Nanobody variants against a Pseudomonadota RNA methyltransferase

How does a nanobody grip a surface made mostly of loops? The site on this Pseudomonadota RNA methyltransferase mixes hydrophobic side chains with an acidic one and with polar backbone groups, and any polar group that a binder shields from water needs a new partner.

Target sequence: MCLGIPMQVVEVDGAFAWCEGRGRRERLNILWLGETSPGDWVYAVLGQAREKLTEQRVAEINLALDGLAAALQGETNLDAYFPDLTPPR

Starting nanobody: EVQLVESGGGLVQPGRSLTLSCAASGFTVSNDDMGWYRQAPGKQRELVAAIIGDSTVYADSVKGRFTISRDNAKNSIYLQMNSLRPEDTALYYCARARVVNRKLRYVWGQGTQVTVSS

The predicted pose of the binder on its target:
């Protein structure tokens, strides 16, 4: 399964939308979402907007993605990035 | 005024084929994005196939088996479904997607049932 990123719809253009997020601007297929408006947050995977996201979910996903980026750069304590993945006691 | 009427559903055995039809009235099918969606019991409605301008889009689960087409003279779209599987069992909806007030809006048909069973 490919890793997706949160992006915000800027402009709807038929079955596609220009979206922005995490320093990217992409044209996404929005047919999977149904009705879609500028300002909606979406989960972007491989040129497709796969689902709408709440702002809370956007923050959670971005935190996890930031933690993944930090892990790839050699950080050793990742608990702040993955609170739901903290090992059980 | 705007209407989409699906037909062609039914009960078929696995491995067989069906063709769904969607007749449109109140607008011209070539002017808008059109698609087929399906909803199985207990699941959310999902995209099956769509025509966007002159291009087509398919769900991964149906690529190579299903073909969407448009006949402008009959103001209709079709879904050719080959190699049907039990998991294709669903209510199939024709849809028109159009941007209205900068938002993507949909008009749906009533749906036609496809049941694939031994």
């Amino acid at each position: 399964m490919c890793l997706g990123i949160p992006m915000q719809v800027v402009e709807v253009d038929g079955a596609f939308a220009w979206c922005e997020g995490r320093g990217r601007r992409e044209r996404l297929n929005i047919l999977w979402l149904g009705e879609t408006s500028p300002g909606d947050w979406v989960y972007a995977v491989l040129g497709q907007a796969r689902e709408k996201l709440t702002e809370q979910r956007v923050a959670e996903i971005n935190l996890a993605l930031d933690g993944l980026a930090a892990a790839l750069q050699g950080e050793t304590n990742l608990d702040a990035y993955f609170p739901d993945l903290t090992p059980p006691r | 005024e705007v209407q989409l009427v699906e037909s062609g559903g039914g009960l078929v055995q696995p491995g067989r084929s069906l063709t769904l039809s969607c007749a449109a009235s109140g607008f011209t099918v070539s002017n808008d994005d059109m698609g087929w969606y399906r909803q199985a019991p207990g699941k959310q409605r999902e995209l099956v196939a769509a025509i966007i301008g002159d291009s087509t889009v398919y769900a991964d689960s149906v690529k190579g088996r299903f073909t969407i087409s448009r006949d402008n003279a009959k103001n209709s779209i079709y879904l050719q479904m080959n190699s049907l599987r039990p998991e294709d069992t669903a209510l199939y909806y024709c849809a028109r997607a159009r941007v209205v007030n900068r938002k993507l809006r949909y008009v749906w048909g009533q749906g036609t049932q496809v049941t694939v069973s031994s």

All structures and binding effects here are computed by a model, and none is measured. Numbering is sequential along each chain, not by an antibody scheme, and residues belong to the binder unless marked as the target's.

At the start, framework Tyr37 hydrogen-bonds to the backbone of target Leu31, while Leu47 covers target Leu31 and Trp32. CDR2 meets target Ala15 and Leu31, and CDR3 runs along target Gly34 to Ser37. Each variant is made from, and compared with, the best design so far, called the incumbent.

Problem: What happens when K103S replaces a long, charged CDR3 side chain with a short, polar one?

Solution: Predicted binding is improved. Lys103 only rests against target Ser37, whereas Ser103 keeps that contact and adds a hydrogen bond, the likely source of the gain. This variant becomes the incumbent.

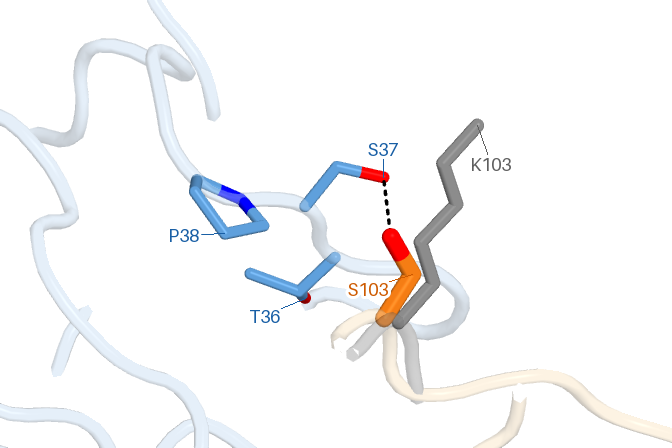
K103S near target Thr36, Ser37 and Pro38, with the old side chain gray, the new one orange and target residues blue. In every panel, a dashed line is a polar contact in that particular model; a bond that most other predictions lack is treated as absent in the text.

Problem: How does D33N+R102K+S103K, spanning CDR1 and CDR3, compare?

Solution: It is a far poorer predicted binder. In the incumbent, Asp33 grazes target Ala15, Arg102 lies against target Pro38, and Ser103 supplies its hydrogen bond. The model cannot place the variant reliably, so its contacts offer no way to divide the blame.

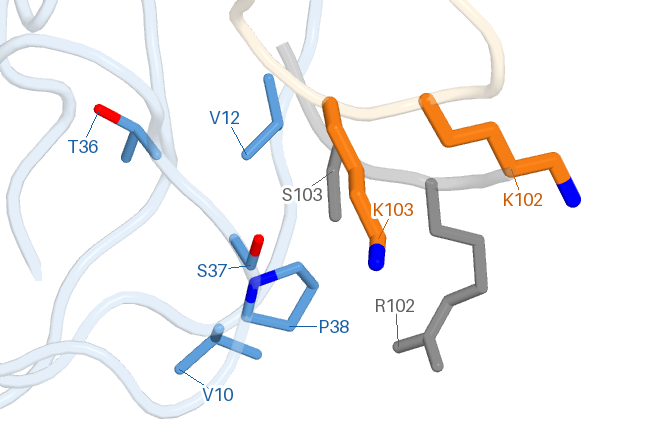
R102K+S103K near target Val12, Ser37 and Pro38.

Problem: What does R102I do on its own?

Solution: Predicted affinity decreases sharply, and no dependable binding mode emerges. Arginine's long, flexible chain reaches target Pro38. Shorter, branched isoleucine may lack that reach or alter the shape of CDR3, and the lost charge could also matter.

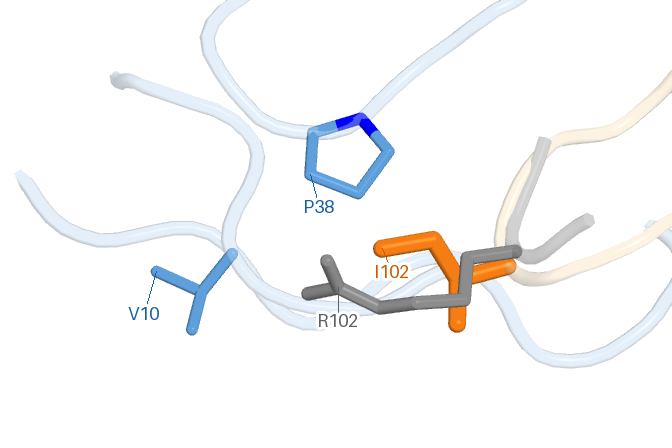
R102I beside target Val10 and Pro38.

Problem: R102F+Y106A adds one aromatic ring to CDR3 and removes another. What follows?

Solution: The calculation strongly disfavors it and leaves its position on the target uncertain. The edits remove both the arginine at target Pro38 and the tyrosine ring lying across target Gly34 and Glu35. Either loss could be responsible.

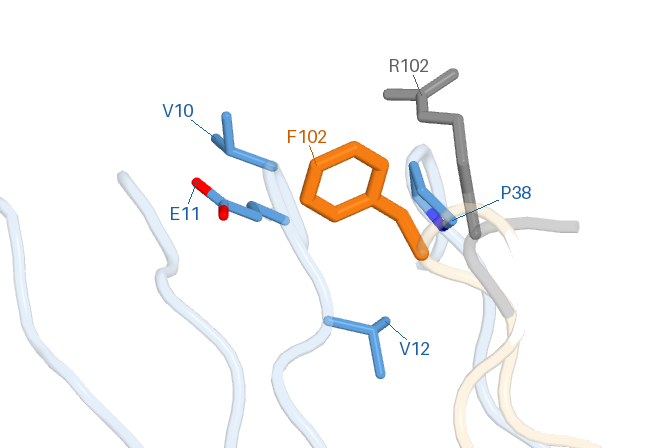
R102F, overlaid on the incumbent's pose, near target Val10, Glu11, Val12 and Pro38.

Problem: What is the effect of S103G+Y106F, which removes two hydroxyl groups from CDR3?

Solution: Predicted binding is reduced. Phe106 still covers target Gly34 and Glu35 and makes a backbone hydrogen bond to the latter. Gly103, however, loses the hydrogen bond to target Ser37 and only skims the surface. That loss, with glycine's flexibility, seems the likelier cause, though neither edit is tested alone.

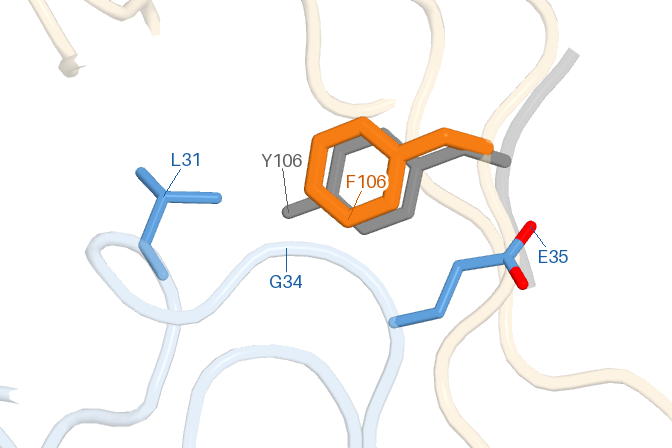
Y106F beside target Leu31, Gly34 and Glu35.

Problem: How does CDR3 respond to V99H+L104F+R105L?

Solution: The predicted effect is strongly negative, with no trustworthy complex to inspect. Leucine cannot reproduce the salt bridge from Arg105 to target Glu35. The new rings might also crowd the places where Leu104 meets target Ile30 and Val99 brushes target Val12 and Gly14.

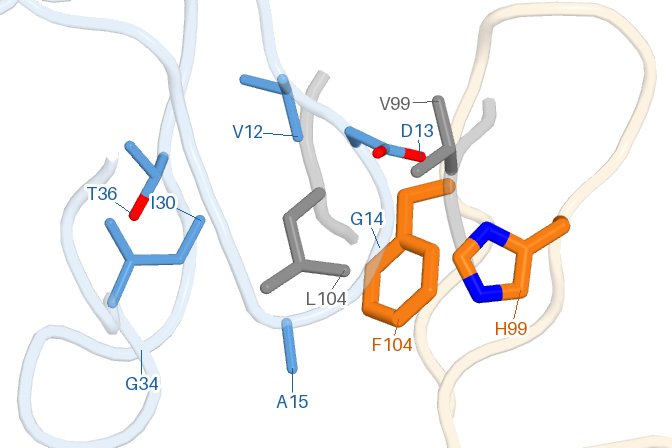
V99H+L104F, overlaid on the incumbent's pose, near target Val12, Gly14, Ile30 and Thr36.

Problem: Where does D33S+S103K rank?

Solution: Predicted binding is greatly reduced, and the model settles on no clear pose. The variant differs from the starting nanobody, which has a defined interface, only at position 33. Asp33 may therefore matter more than its faint contact with target Ala15 explains.

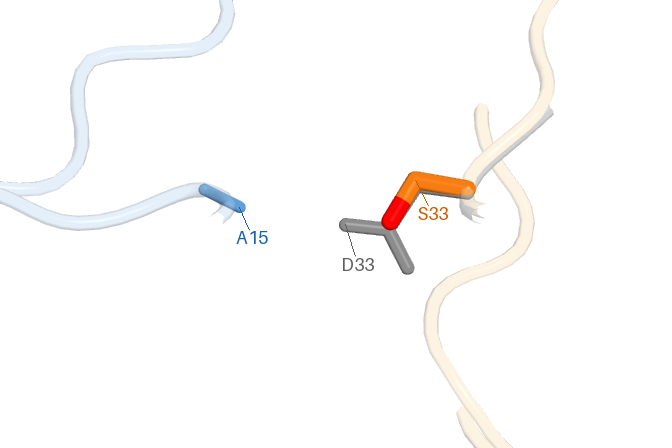
D33S, overlaid on the incumbent's pose, beside target Ala15.

Problem: In CDR2, I52V+V57E trims one side chain and adds a charge. What is the result?

Solution: Predicted affinity increases, and both edits are carried forward. Val52 touches target Ala15 and Leu31 as isoleucine does, and Glu57 takes over valine's contact with target Leu31, presumably through its methylene groups. The partners are unchanged, so the contacts do not explain the gain.

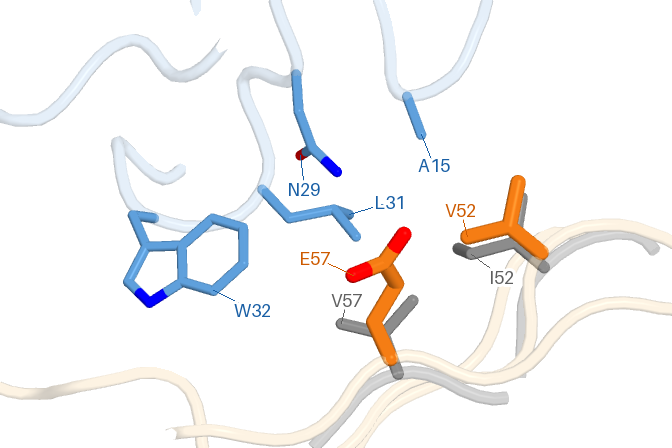
I52V+V57E near target Ala15, Asn29, Leu31 and Trp32.

Problem: What comes of A50F+R105K, a ring in CDR2 and an exchange of positive residues in CDR3?

Solution: This is a better predicted binder and the new incumbent. Ala50 scarcely reaches target Leu31, but Phe50 presses against it, while Val52 loses its own contact there. Lys105 preserves the salt bridge to target Glu35. Fuller burial of the target leucine is a plausible reason, although lysine may contribute.

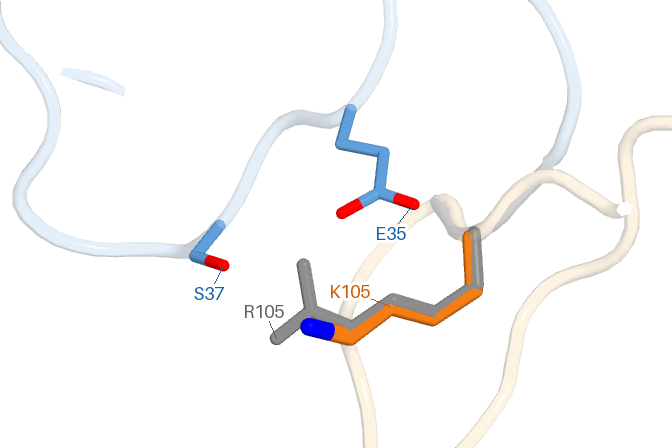
R105K beside target Glu35 and Ser37.

Problem: How does F50S+Y58F, both in CDR2, fare?

Solution: Predicted affinity decreases steeply. Small, polar Ser50 hardly meets target Leu31, and Glu57 loses its packing there too. Phe58 gives up tyrosine's light touch on target Trp32. Uncovering this hydrophobic patch probably accounts for much of the drop.

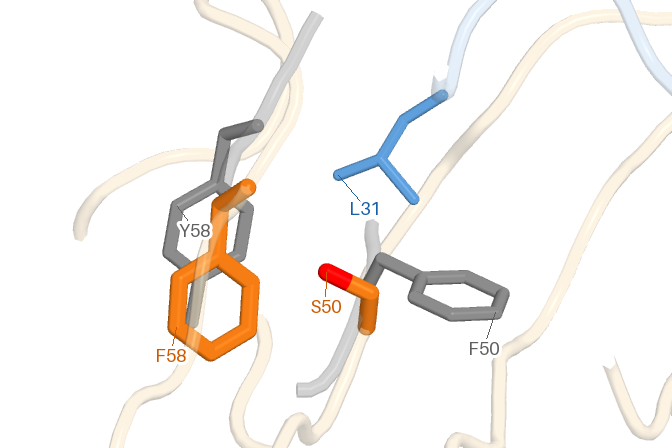
F50S+Y58F with target Leu31.

Problem: What if F50A+S103K restores two starting residues?

Solution: The predicted effect is negative. Target Leu31 loses close contact with both position 50 and Glu57, and Lys103 touches target Ser37 without a hydrogen bond. Hydrophobic and polar losses may both count.

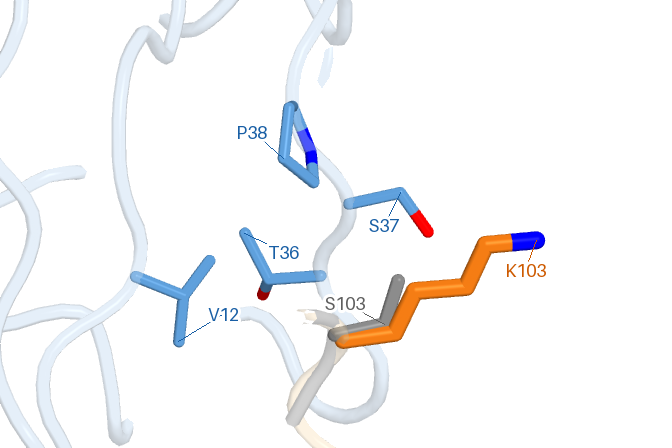
S103K near target Val12, Thr36, Ser37 and Pro38.

Problem: F50A+E57M+A97I redistributes bulk between CDR2 and CDR3. Which way does the prediction move?

Solution: The calculation favors this variant, which becomes the incumbent. Ala50 again only grazes target Leu31, but nonpolar Met57 packs there in place of glutamate, and Ile97 reaches it from a position where alanine has no steady contact. Tyr106 also gains a hydrogen bond to that leucine's backbone. No single edit can be credited, but the ring at 50 appears dispensable when other side chains supply the cover.

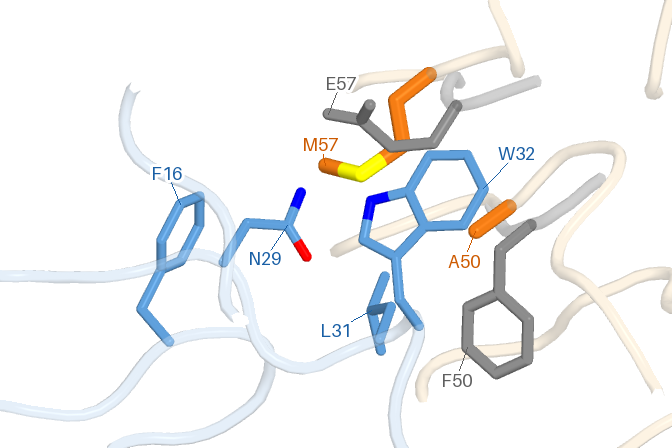
F50A+E57M near target Phe16, Asn29, Leu31 and Trp32.

Problem: What does I97L, a swap between isomers in CDR3, do?

Solution: Predicted binding is essentially unchanged, and the incumbent keeps Ile97. Leu97 draws back from target Leu31, Met57 shifts from there to target Phe16, and Leu104 leaves target Gly14. Meanwhile Leu47 gains contact with target Leu31, so the rearrangements may roughly cancel.

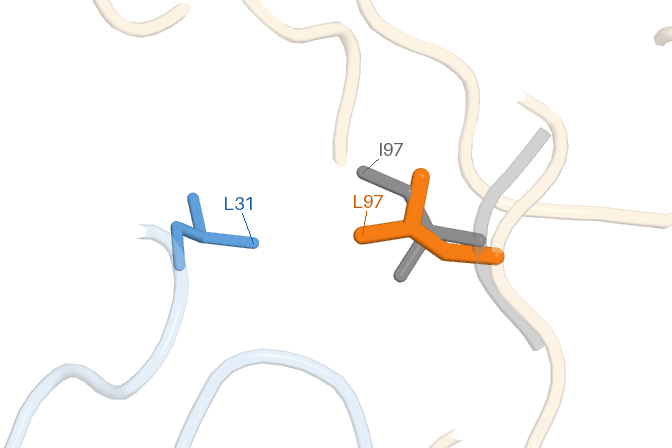
I97L beside target Leu31.

Problem: How does S103K+K105R in CDR3 compare?

Solution: It is a poorer predicted binder. Lys103 again forfeits the hydrogen bond to target Ser37. Arg105 keeps the salt bridge to target Glu35 but lacks lysine's packing against it. A new contact between Ala59 and target Trp32 apparently does not compensate.

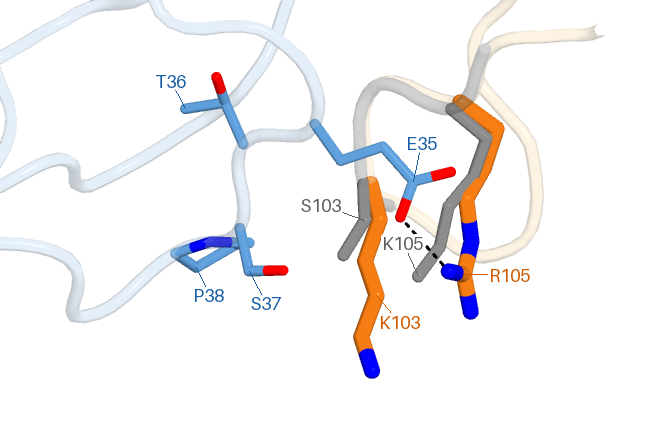
S103K+K105R along target Glu35, Thr36, Ser37 and Pro38.

Problem: What happens when L104I moves a side-chain branch in CDR3?

Solution: Predicted binding is sharply reduced. Both isomers touch target Ile30 and form a backbone-to-backbone hydrogen bond with target Thr36. Ile104, however, leans on target Glu35 and Thr36 and leaves target Gly14, which Val99 now contacts. Branching next to the backbone may fit this spot poorly, though the contacts alone do not explain so large a drop.

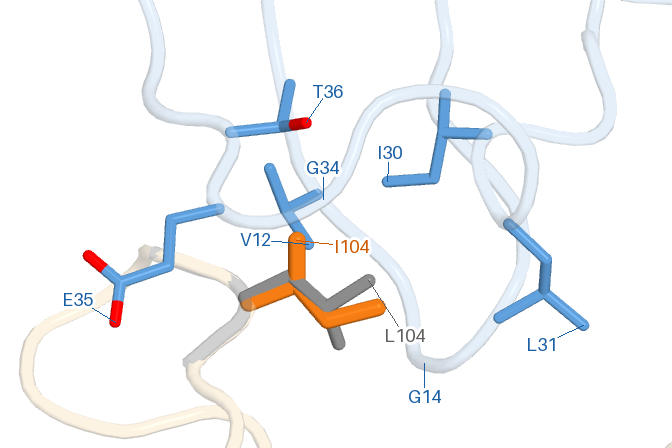
L104I among target Gly14, Ile30, Glu35 and Thr36.

Problem: What is the effect of making CDR3 more polar with I97E+L104S?

Solution: The variant is heavily disfavored by the calculation. Glu97 meets target Gly14 instead of Leu31, and Tyr106 loses its hydrogen bond to that leucine's backbone. Ser104 keeps the backbone bond to target Thr36 and rests on it, but no longer reaches target Gly14 or Ile30. New contacts elsewhere, including a hydrogen bond from Asp33 to the backbone of target Ala15, seem unable to repay the lost hydrophobic packing.

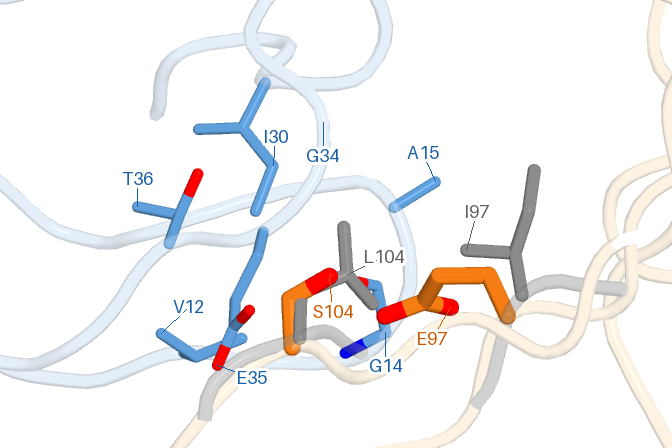
I97E+L104S near target Gly14, Ala15, Ile30 and Thr36.

The best design overall is the incumbent produced by F50A+E57M+A97I. It differs from the start by I52V+V57M+A97I+K103S+R105K and is a far better predicted binder, with a confidently modelled interface.

Final nanobody: EVQLVESGGGLVQPGRSLTLSCAASGFTVSNDDMGWYRQAPGKQRELVAAIVGDSTMYADSVKGRFTISRDNAKNSIYLQMNSLRPEDTALYYCARIRVVNRSLKYVWGQGTQVTVSS

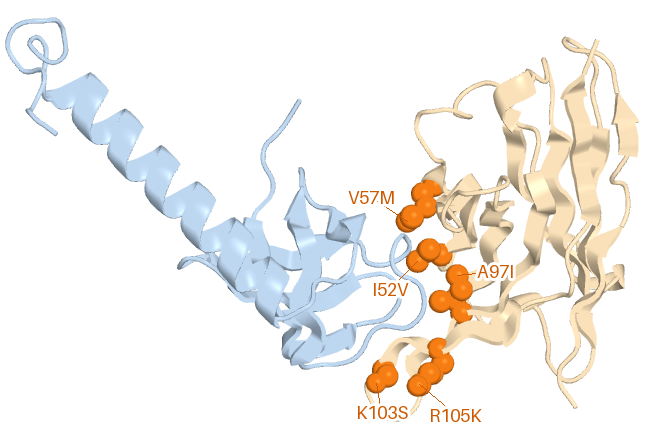
The whole final complex, with the target pale blue, the binder pale orange and side chains that differ from the start as orange spheres.

What, then, does this target want? The predictions favor hydrophobic cover around target Leu31, supplied here by Met57 and Ile97, with leucine about as good at 97 and Phe50 offering cover in an earlier incumbent. Tyr37 and Tyr106 hydrogen-bond to that target leucine's backbone, while Leu47 and Val52 cover target Trp32 and Ala15.

Along CDR3, the predictions favor a small hydrogen-bonding serine at 103 for target Ser37, leucine at 104 for target Gly14 and Ile30, a positive residue at 105 for target Glu35, and an aromatic ring at 106. They argue against isoleucine at 102 or 104 and, on the evidence of combined edits, against replacing Asp33 or putting polar side chains at 50, 97 or 104.